The antibody Fv reviewed here covered a mixed surface on a bacterial winged helix-turn-helix DNA-binding protein: a largely nonpolar patch on its helices, a loop carrying both hydrophobic and charged side chains, and a polar stretch of strand. All structures and binding effects described below came from computation, and none was measured.

Target sequence: MGSNAASGWTMFSNHAHVLICLVEDPTRTLREVAARVGITERAVQRIVSDLEEAEIVARQRVGRRNEYKLFLDKPLRHPLESHRTMAEVVALITQR

Starting Fv: VH: EVTLKESGPALVKPTQTLTLTCTFSGFSLEADRAGIGWIRQPPGKALEWLANIYYEGRKNYNPSLKNRLTISKDTSKNQVVLTMTNMDPVDTATYYCARLRQSSFDVWGQGTMVTVSS VL: DIQMTQSPSSLSASVGDRVTITCLASEDINKQLAWYQQKPGKAPKLLIYAAYFLQSGVPSRFSGSGSGTDYTLTISSLQPEDFATYYCQQSFLSPWTFGGGTKVEIK

Predicted complex (target, then binder):
């Protein structure tokens, strides 16, 4: 459960990891996201709820699955990084 | 009903500072967690994004114009103000304000034409 | 800066035609794309946000699709009120940029 990093921590939070998974494929189930991030599905649900509350993510039910809309122009939250956007982090990580 | 209206001078001389006010009604920046953006369109040309301001006060400027632009809000008056310094004839355009929600401009003002000439 | 290239720059079509407009981004914009309609002398009107979600009040004959760098606006059956100029716009990275527009004219 949790991170695969040697010291038990990673530079980006699981909020960032969940966001990246949804950027890669916004039709992923939360079970699939949980497997990819290496955390419980319940933890993913809480993270998605946080992202929805911040209006970074919105979900739309399509048949039996959710599709996730992403609004990446939101700033990073910490004062040290709030001059940068989530899109900039996504671009850095996904290498496109 | 959501409306936005741009106001300011129709004619500005080169080097002068342009001040435009966007007055909006039918929504609250705070309650709707919305923003206001400014976009201009020179006659017969494509749209150009200028700046955004969000309900929490964060601002984002077109980098090519950053040193000329200032955006601010007064939520008690339902107004957003854009100031653009050192105007030049190439800045002649229709200037729009628009509500920013879900990373898109979902309601626009009618626009105000600003001509920059001697 | 992310450049948005629209094609075609103009087209002529008849009422009832299926119309397809394409928008090519110079780099991946992760579906952070909107489509706008603009009639002469009027402000733009939002049609599609986040690449394919229909804005409230927009007729269902409009649809958006695409991913990565390639995006498409489709009008399934052109109506008289659809003769206008259409713009795409990316909202992924600053500066936010618009395509050059596609003018849809009556044949």
């Amino acid at each position: 459960m949790g991170s695969n990093a040697a010291s038990g921590w990673t530079m980006f939070s699981n909020h960032a990891h969940v966001l990246i998974c949804l950027v890669e494929d916004p039709t992923r189930t939360l079970r699939e996201v949980a497997a990819r991030v290496g955390i419980t599905e319940r933890a993913v649900q809480r993270i998605v709820s946080d992202l929805e509350e911040a209006e970074i993510v919105a979900r739309q039910r399509v048949g039996r699955r959710n599709e996730y809309k992403l609004f990446l122009d939101k700033p990073l939250r910490h004062p040290l990084e709030s001059h940068r956007t989530m899109a900039e982090v996504v671009a850095l990580i996904t290498q496109r | 009903e959501v409306t936005l209206k741009e106001s300011g001078p129709a004619l500005v001389k080169p080097t002068q500072t342009l001040t435009l006010t966007c007055t909006f009604s039918g929504f609250s920046l705070e309650a709707d967690r919305a923003g206001i953006g400014w976009i201009r369109q020179p006659p017969g040309k494509a749209l150009e994004w200028l700046a955004n301001i969000y309900y929490e006060g964060r601002k984002n400027y077109n980098p090519s114009l950053k040193n000329r632009l200032t955006i601010s809000k007064d939520t008690s008056k339902n107004q957003v103000v854009l100031t653009m310094t050192n105007m030049d004839p190439v800045d002649t355009a229709t200037y729009y304000c628009a509500r920013l929600r879900q990373s898109s401009f979902d309601v626009w003002g009618q626009g105000t034409m600003v001509t920059v000439s001697s | 800066d992310i450049q948005m290239t629209q094609s075609p720059s103009s087209l002529s079509a008849s009422v009832g035609d299926r119309v397809t407009i394409t928008c090519l981004a110079s780099e991946d914009i992760n579906k952070q794309l909107a489509w706008y309609q603009q009639k002469p002398g009027k402000a733009p009107k939002l049609l599609i946000y986040a690449a394919y979600f229909l804005q409230s009040g927009v007729p269902s004959r409009f649809s958006g699709s695409g991913s990565g760098t390639d995006y498409t606006l489709t009008i399934s059956s052109l109506q008289p009120e659809d003769f206008a100029t259409y713009y795409c716009q990316q909202s992924f990275l600053s500066p936010w940029t618009f395509g050059g527009g596609t003018k849809v004219e009556i044949k």

Binder residues carry H: or L: for the heavy or light chain, and target residues have no prefix. Numbering is sequential along each chain and follows no antibody scheme. Each mutant was made from the best design so far, called the reference, and compared with it.

## Mutant 1: L:F92→L

In the starting Fv, L:F92 of CDR-L3 lay against L72, A87, V90 and A91. Leucine here was predicted to weaken binding greatly. The mutant could not be placed reliably on the target, so its contacts were unknown, but leucine may have been too small to span this patch.

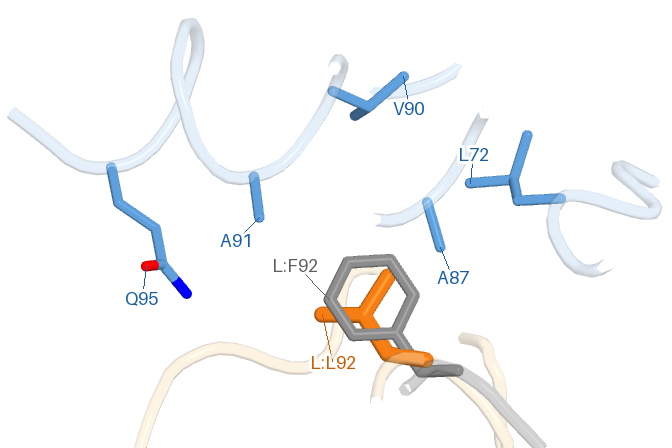
L:F92→L is shown near L72, A87, V90 and A91, with the old side chain gray, the new one orange and target residues blue. Each close-up shows one of several predicted models, with close polar atoms joined by dashes; the text follows the consensus of the predictions, so the two can differ.

## Mutant 2: L:N30→F

L:N30 in CDR-L1 touched only V23. With phenylalanine, the Fv was predicted to bind more tightly, and it became the reference. The ring kept V23 and reached V90 and T94, although H:R33 lost contact with E55. Burying more nonpolar helical surface probably accounted for the gain.

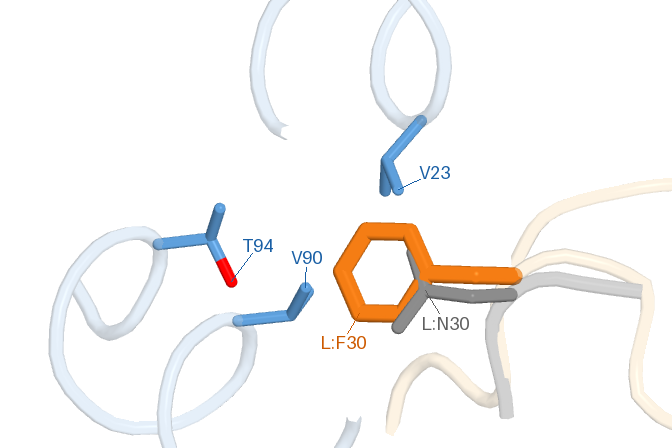
L:N30→F is shown with V23, V90 and T94.

## Mutant 3: L:F92→Y

This mutation added a hydroxyl to the ring that rested on L72, A87, V90 and A91. By the model, the mutant was far less likely to bind. Tyrosine kept L72 and A87 but lost V90 and A91, while H:R33 returned to E55. The polar group was probably hard to accommodate among nonpolar side chains.

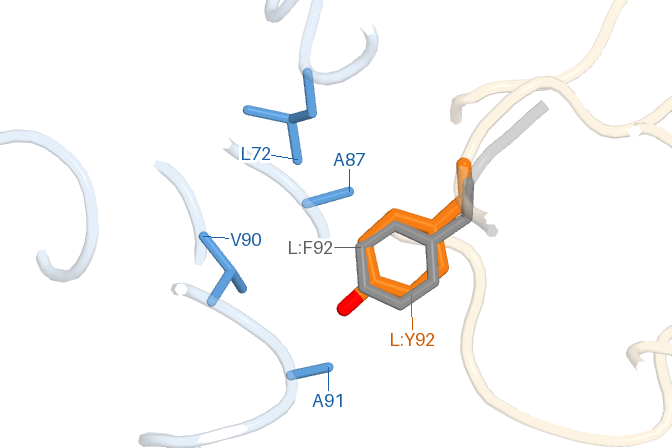
L:F92→Y is shown with L72, A87, V90 and A91.

## Mutant 4: L:K31→R

L:K31 in CDR-L1 only grazed P26. Arginine was expected to enhance affinity and was carried forward alongside L:F30. It settled against P26, suggesting that its longer reach and flat guanidinium group suited the proline ring, since the charge was unchanged.

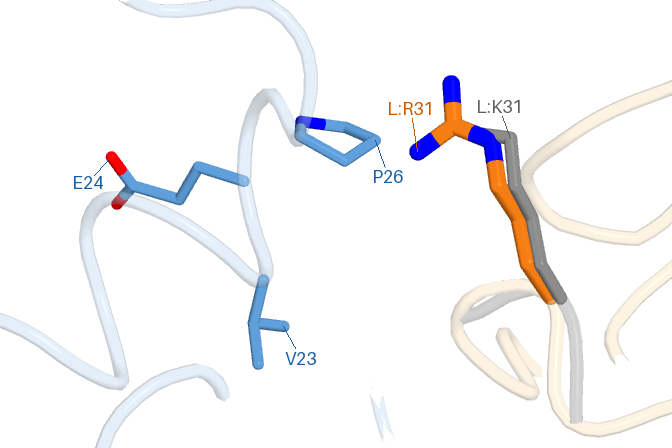
L:K31→R is shown with V23, E24 and P26.

## Mutant 5: L:F92→Y

Tyrosine was tried again with L:R31 present, replacing a phenylalanine that still touched L72, A87, V90 and A91. The mutant was predicted to bind more weakly and was set aside. This time the ring retained L72, A87 and V90, and the residue hydrogen-bonded to the A91 backbone. That bond apparently did not repay the cost of taking a hydroxyl out of water.

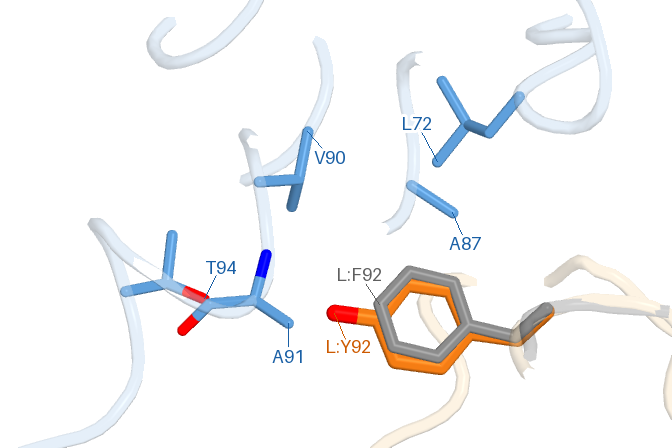
L:F92→Y is shown with L72, A87, V90, A91 and T94.

## Mutant 6: H:S103→M

H:S103 in CDR-H3 formed a hydrogen bond with D73. Methionine was expected to reduce affinity, so serine stayed. The longer side chain lay against F71, L72 and D73, and H:R33 gained a salt bridge to E55, but the serine's bond was gone. L:Q32 also lost its bond to the L70 backbone, and L:Y49 its contact with F71. The added bulk probably disturbed the neighbouring fit.

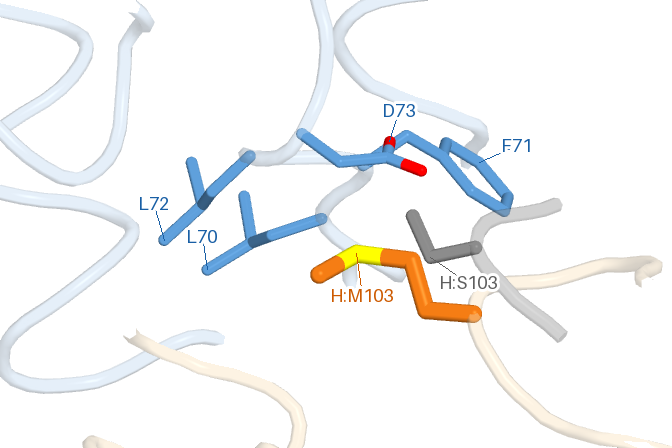
H:S103→M is shown with L70, F71, L72 and D73.

## Mutant 7: L:F53→L

L:F53 in CDR-L2 rested on the strand residues Q60 and K69. A large loss of affinity was predicted for leucine, which was not kept. It touched only K69, and the framework residue L:Y49 lost both its hydrogen bond to K69 and its contact with F71. New polar links from H:R33 to E55 and L:Y52 to E67 did not compensate. A flat ring seemed to suit the long side chains here and may also have supported L:Y49.

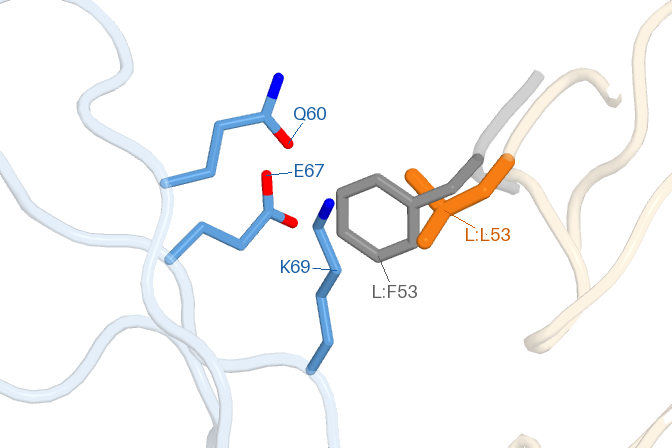
L:F53→L is shown with Q60, E67 and K69.

## Mutant 8: H:R58→T

From CDR-H2, H:R58 hydrogen-bonded to the D73 backbone and leaned on P75. Threonine was predicted to weaken binding, leaving the reference unchanged. The P75 contact survived but the hydrogen bond did not, presumably because threonine was too short to reach the backbone.

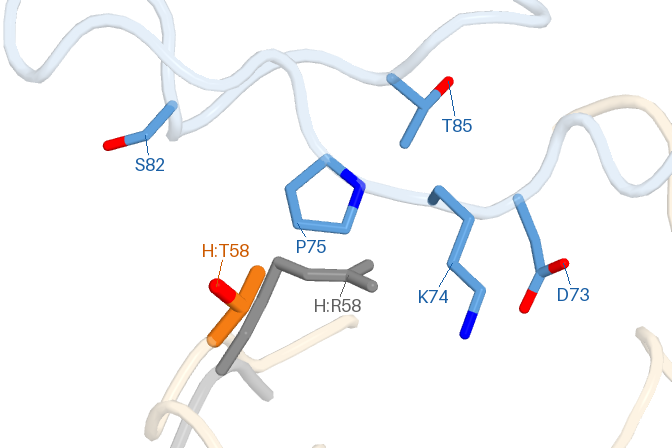
H:R58→T is shown with D73, K74 and P75.

## Mutant 9: L:F92→S

A small polar residue replaced the ring that covered L72, A87, V90 and A91. The model rated this mutant much less likely to bind. It gave no trustworthy binding geometry, although serine would be expected to leave most of the nonpolar patch uncovered.

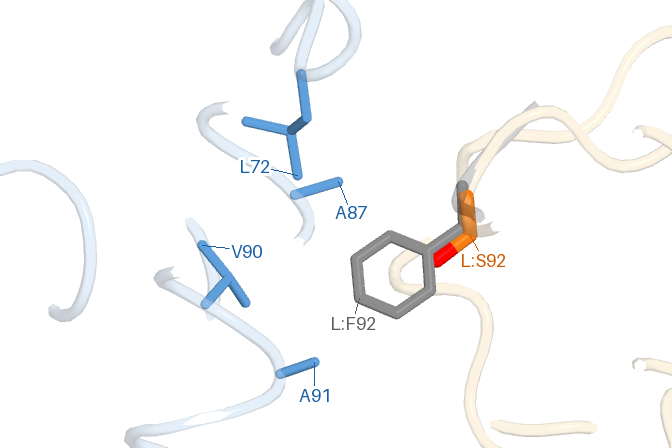
L:F92→S is overlaid on the reference's pose, with L72, A87, V90 and A91.

## Mutant 10: L:F30→L

The phenylalanine introduced in CDR-L1 spanned V23, V90 and T94. With leucine, the Fv was predicted to bind more weakly, so L:F30 remained. Leucine reached only V23, as asparagine had, and L:F92 lost V90. H:R33 gained a salt bridge to E55 and L:Y49 a contact with K69, to no net benefit. The position appeared to need reach as well as hydrophobicity.

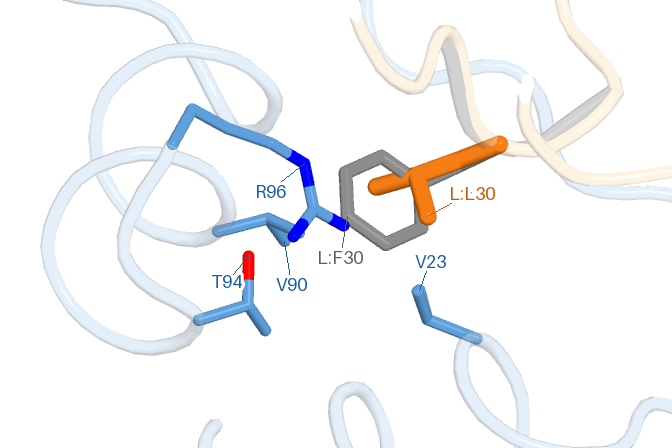
L:F30→L is shown with V23, V90 and T94.

## Mutant 11: L:F92→L

Leucine again replaced the ring lying on L72, A87, V90 and A91, now with L:F30 and L:R31 present. It was expected to reduce affinity sharply and was dropped. Only the A87 contact remained, supporting the inference that a smaller, branched side chain could not cover the patch.

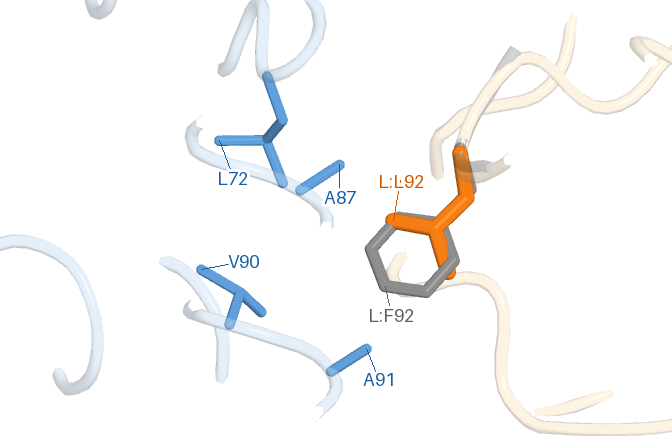
L:F92→L is shown with L72, A87, V90 and A91.

## Mutant 12: L:F53→R

This mutation put a positive charge where the ring had met Q60 and K69. Much weaker binding was predicted, and L:F53 was retained. Arginine hydrogen-bonded to Q60, formed a salt bridge with E67 and touched K69, while H:R33 paired with E55. However, L:Q32 lost its bond to the L70 backbone and L:Y49 lost F71. As with leucine, removing the ring seemed to unsettle nearby contacts, and the new polar interactions may not have covered their desolvation cost.

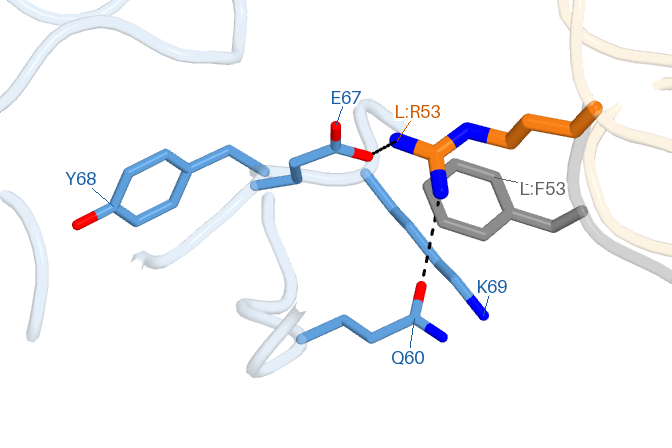
L:F53→R is shown with Q60, E67 and K69.

## Mutant 13: L:L93→I

L:L93 in CDR-L3 sat against A87 and E88. Its isomer made the Fv less likely to bind, by the model, and was not adopted. Isoleucine touched the same residues, so the contacts did not explain the difference.

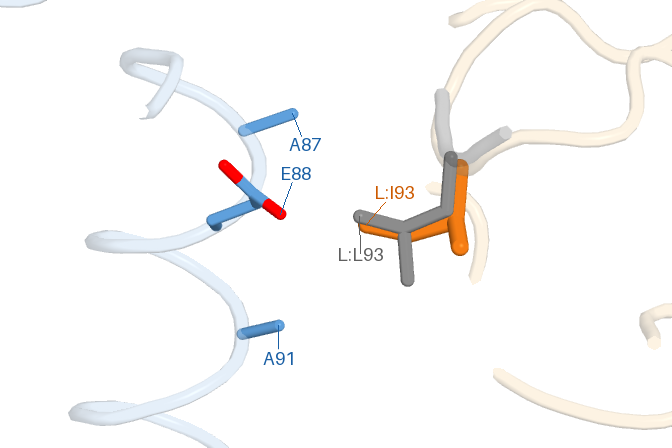
L:L93→I is shown with A87, E88 and A91.

## Mutant 14: L:Y52→K

L:Y52 in CDR-L2 had hydrogen-bonded to E67 in the starting Fv but scarcely reached it in the reference. Lysine was predicted to strengthen binding, and this mutant became the reference. It lay along E67 and formed a salt bridge with it. A flexible, positively charged side chain was probably a better partner for that carboxylate.

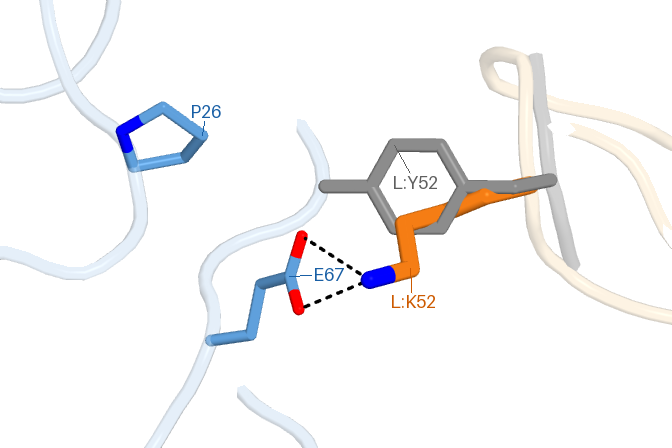
L:Y52→K is shown with P26 and E67.

## Mutant 15: L:K52→I

Isoleucine replaced the lysine that paired with E67. The mutation was expected to reduce affinity, so L:K52 stayed. Isoleucine made only glancing contact with E67, much as tyrosine had, suggesting that charge and reach were what mattered.

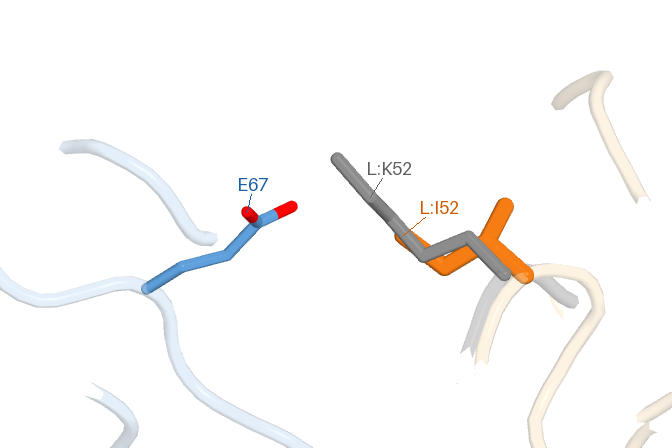
L:K52→I is shown with E67.

## The best design and what the predictions favored

Mutant 14, carrying L:N30→F/L:K31→R/L:Y52→K, ranked highest. It was predicted to bind far more tightly than the starting Fv, and its interface was modelled with confidence. In that model, L:R31 also hydrogen-bonded to the V23 backbone, L:E27 bonded to Q95, and H:R33 formed a salt bridge with E55.

Final Fv: VH: EVTLKESGPALVKPTQTLTLTCTFSGFSLEADRAGIGWIRQPPGKALEWLANIYYEGRKNYNPSLKNRLTISKDTSKNQVVLTMTNMDPVDTATYYCARLRQSSFDVWGQGTMVTVSS VL: DIQMTQSPSSLSASVGDRVTITCLASEDIFRQLAWYQQKPGKAPKLLIYAAKFLQSGVPSRFSGSGSGTDYTLTISSLQPEDFATYYCQQSFLSPWTFGGGTKVEIK

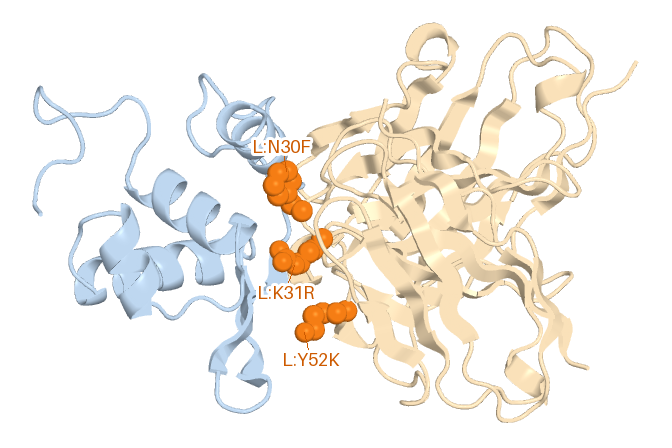
The final complex is shown with the target pale blue, the binder pale orange and the side chains of L:N30→F/L:K31→R/L:Y52→K as orange spheres.

The predictions favored phenylalanine at three light-chain positions: L:F92 on the patch formed by L72, A87, V90 and A91, L:F30 across V23, V90 and T94, and L:F53 over Q60 and K69. Replacing L:F92 or L:F53 brought the largest predicted losses. Around these rings, the model preferred long basic side chains with a partner in reach: L:K52 at E67, L:R31 at P26 and H:R58 at the D73 backbone. It also preferred the small hydrogen-bonding H:S103 beside D73, and L:L93 over isoleucine.

The predictions argued against leucine in place of any of the three rings, polar substitutes for L:F92 or L:F53, extra bulk at H:S103 and shortening H:R58. Added contacts alone were a poor guide: mutants that gained some while loosening the hold of L:Q32 or L:Y49 on the K69 to F71 stretch were all predicted to bind more weakly.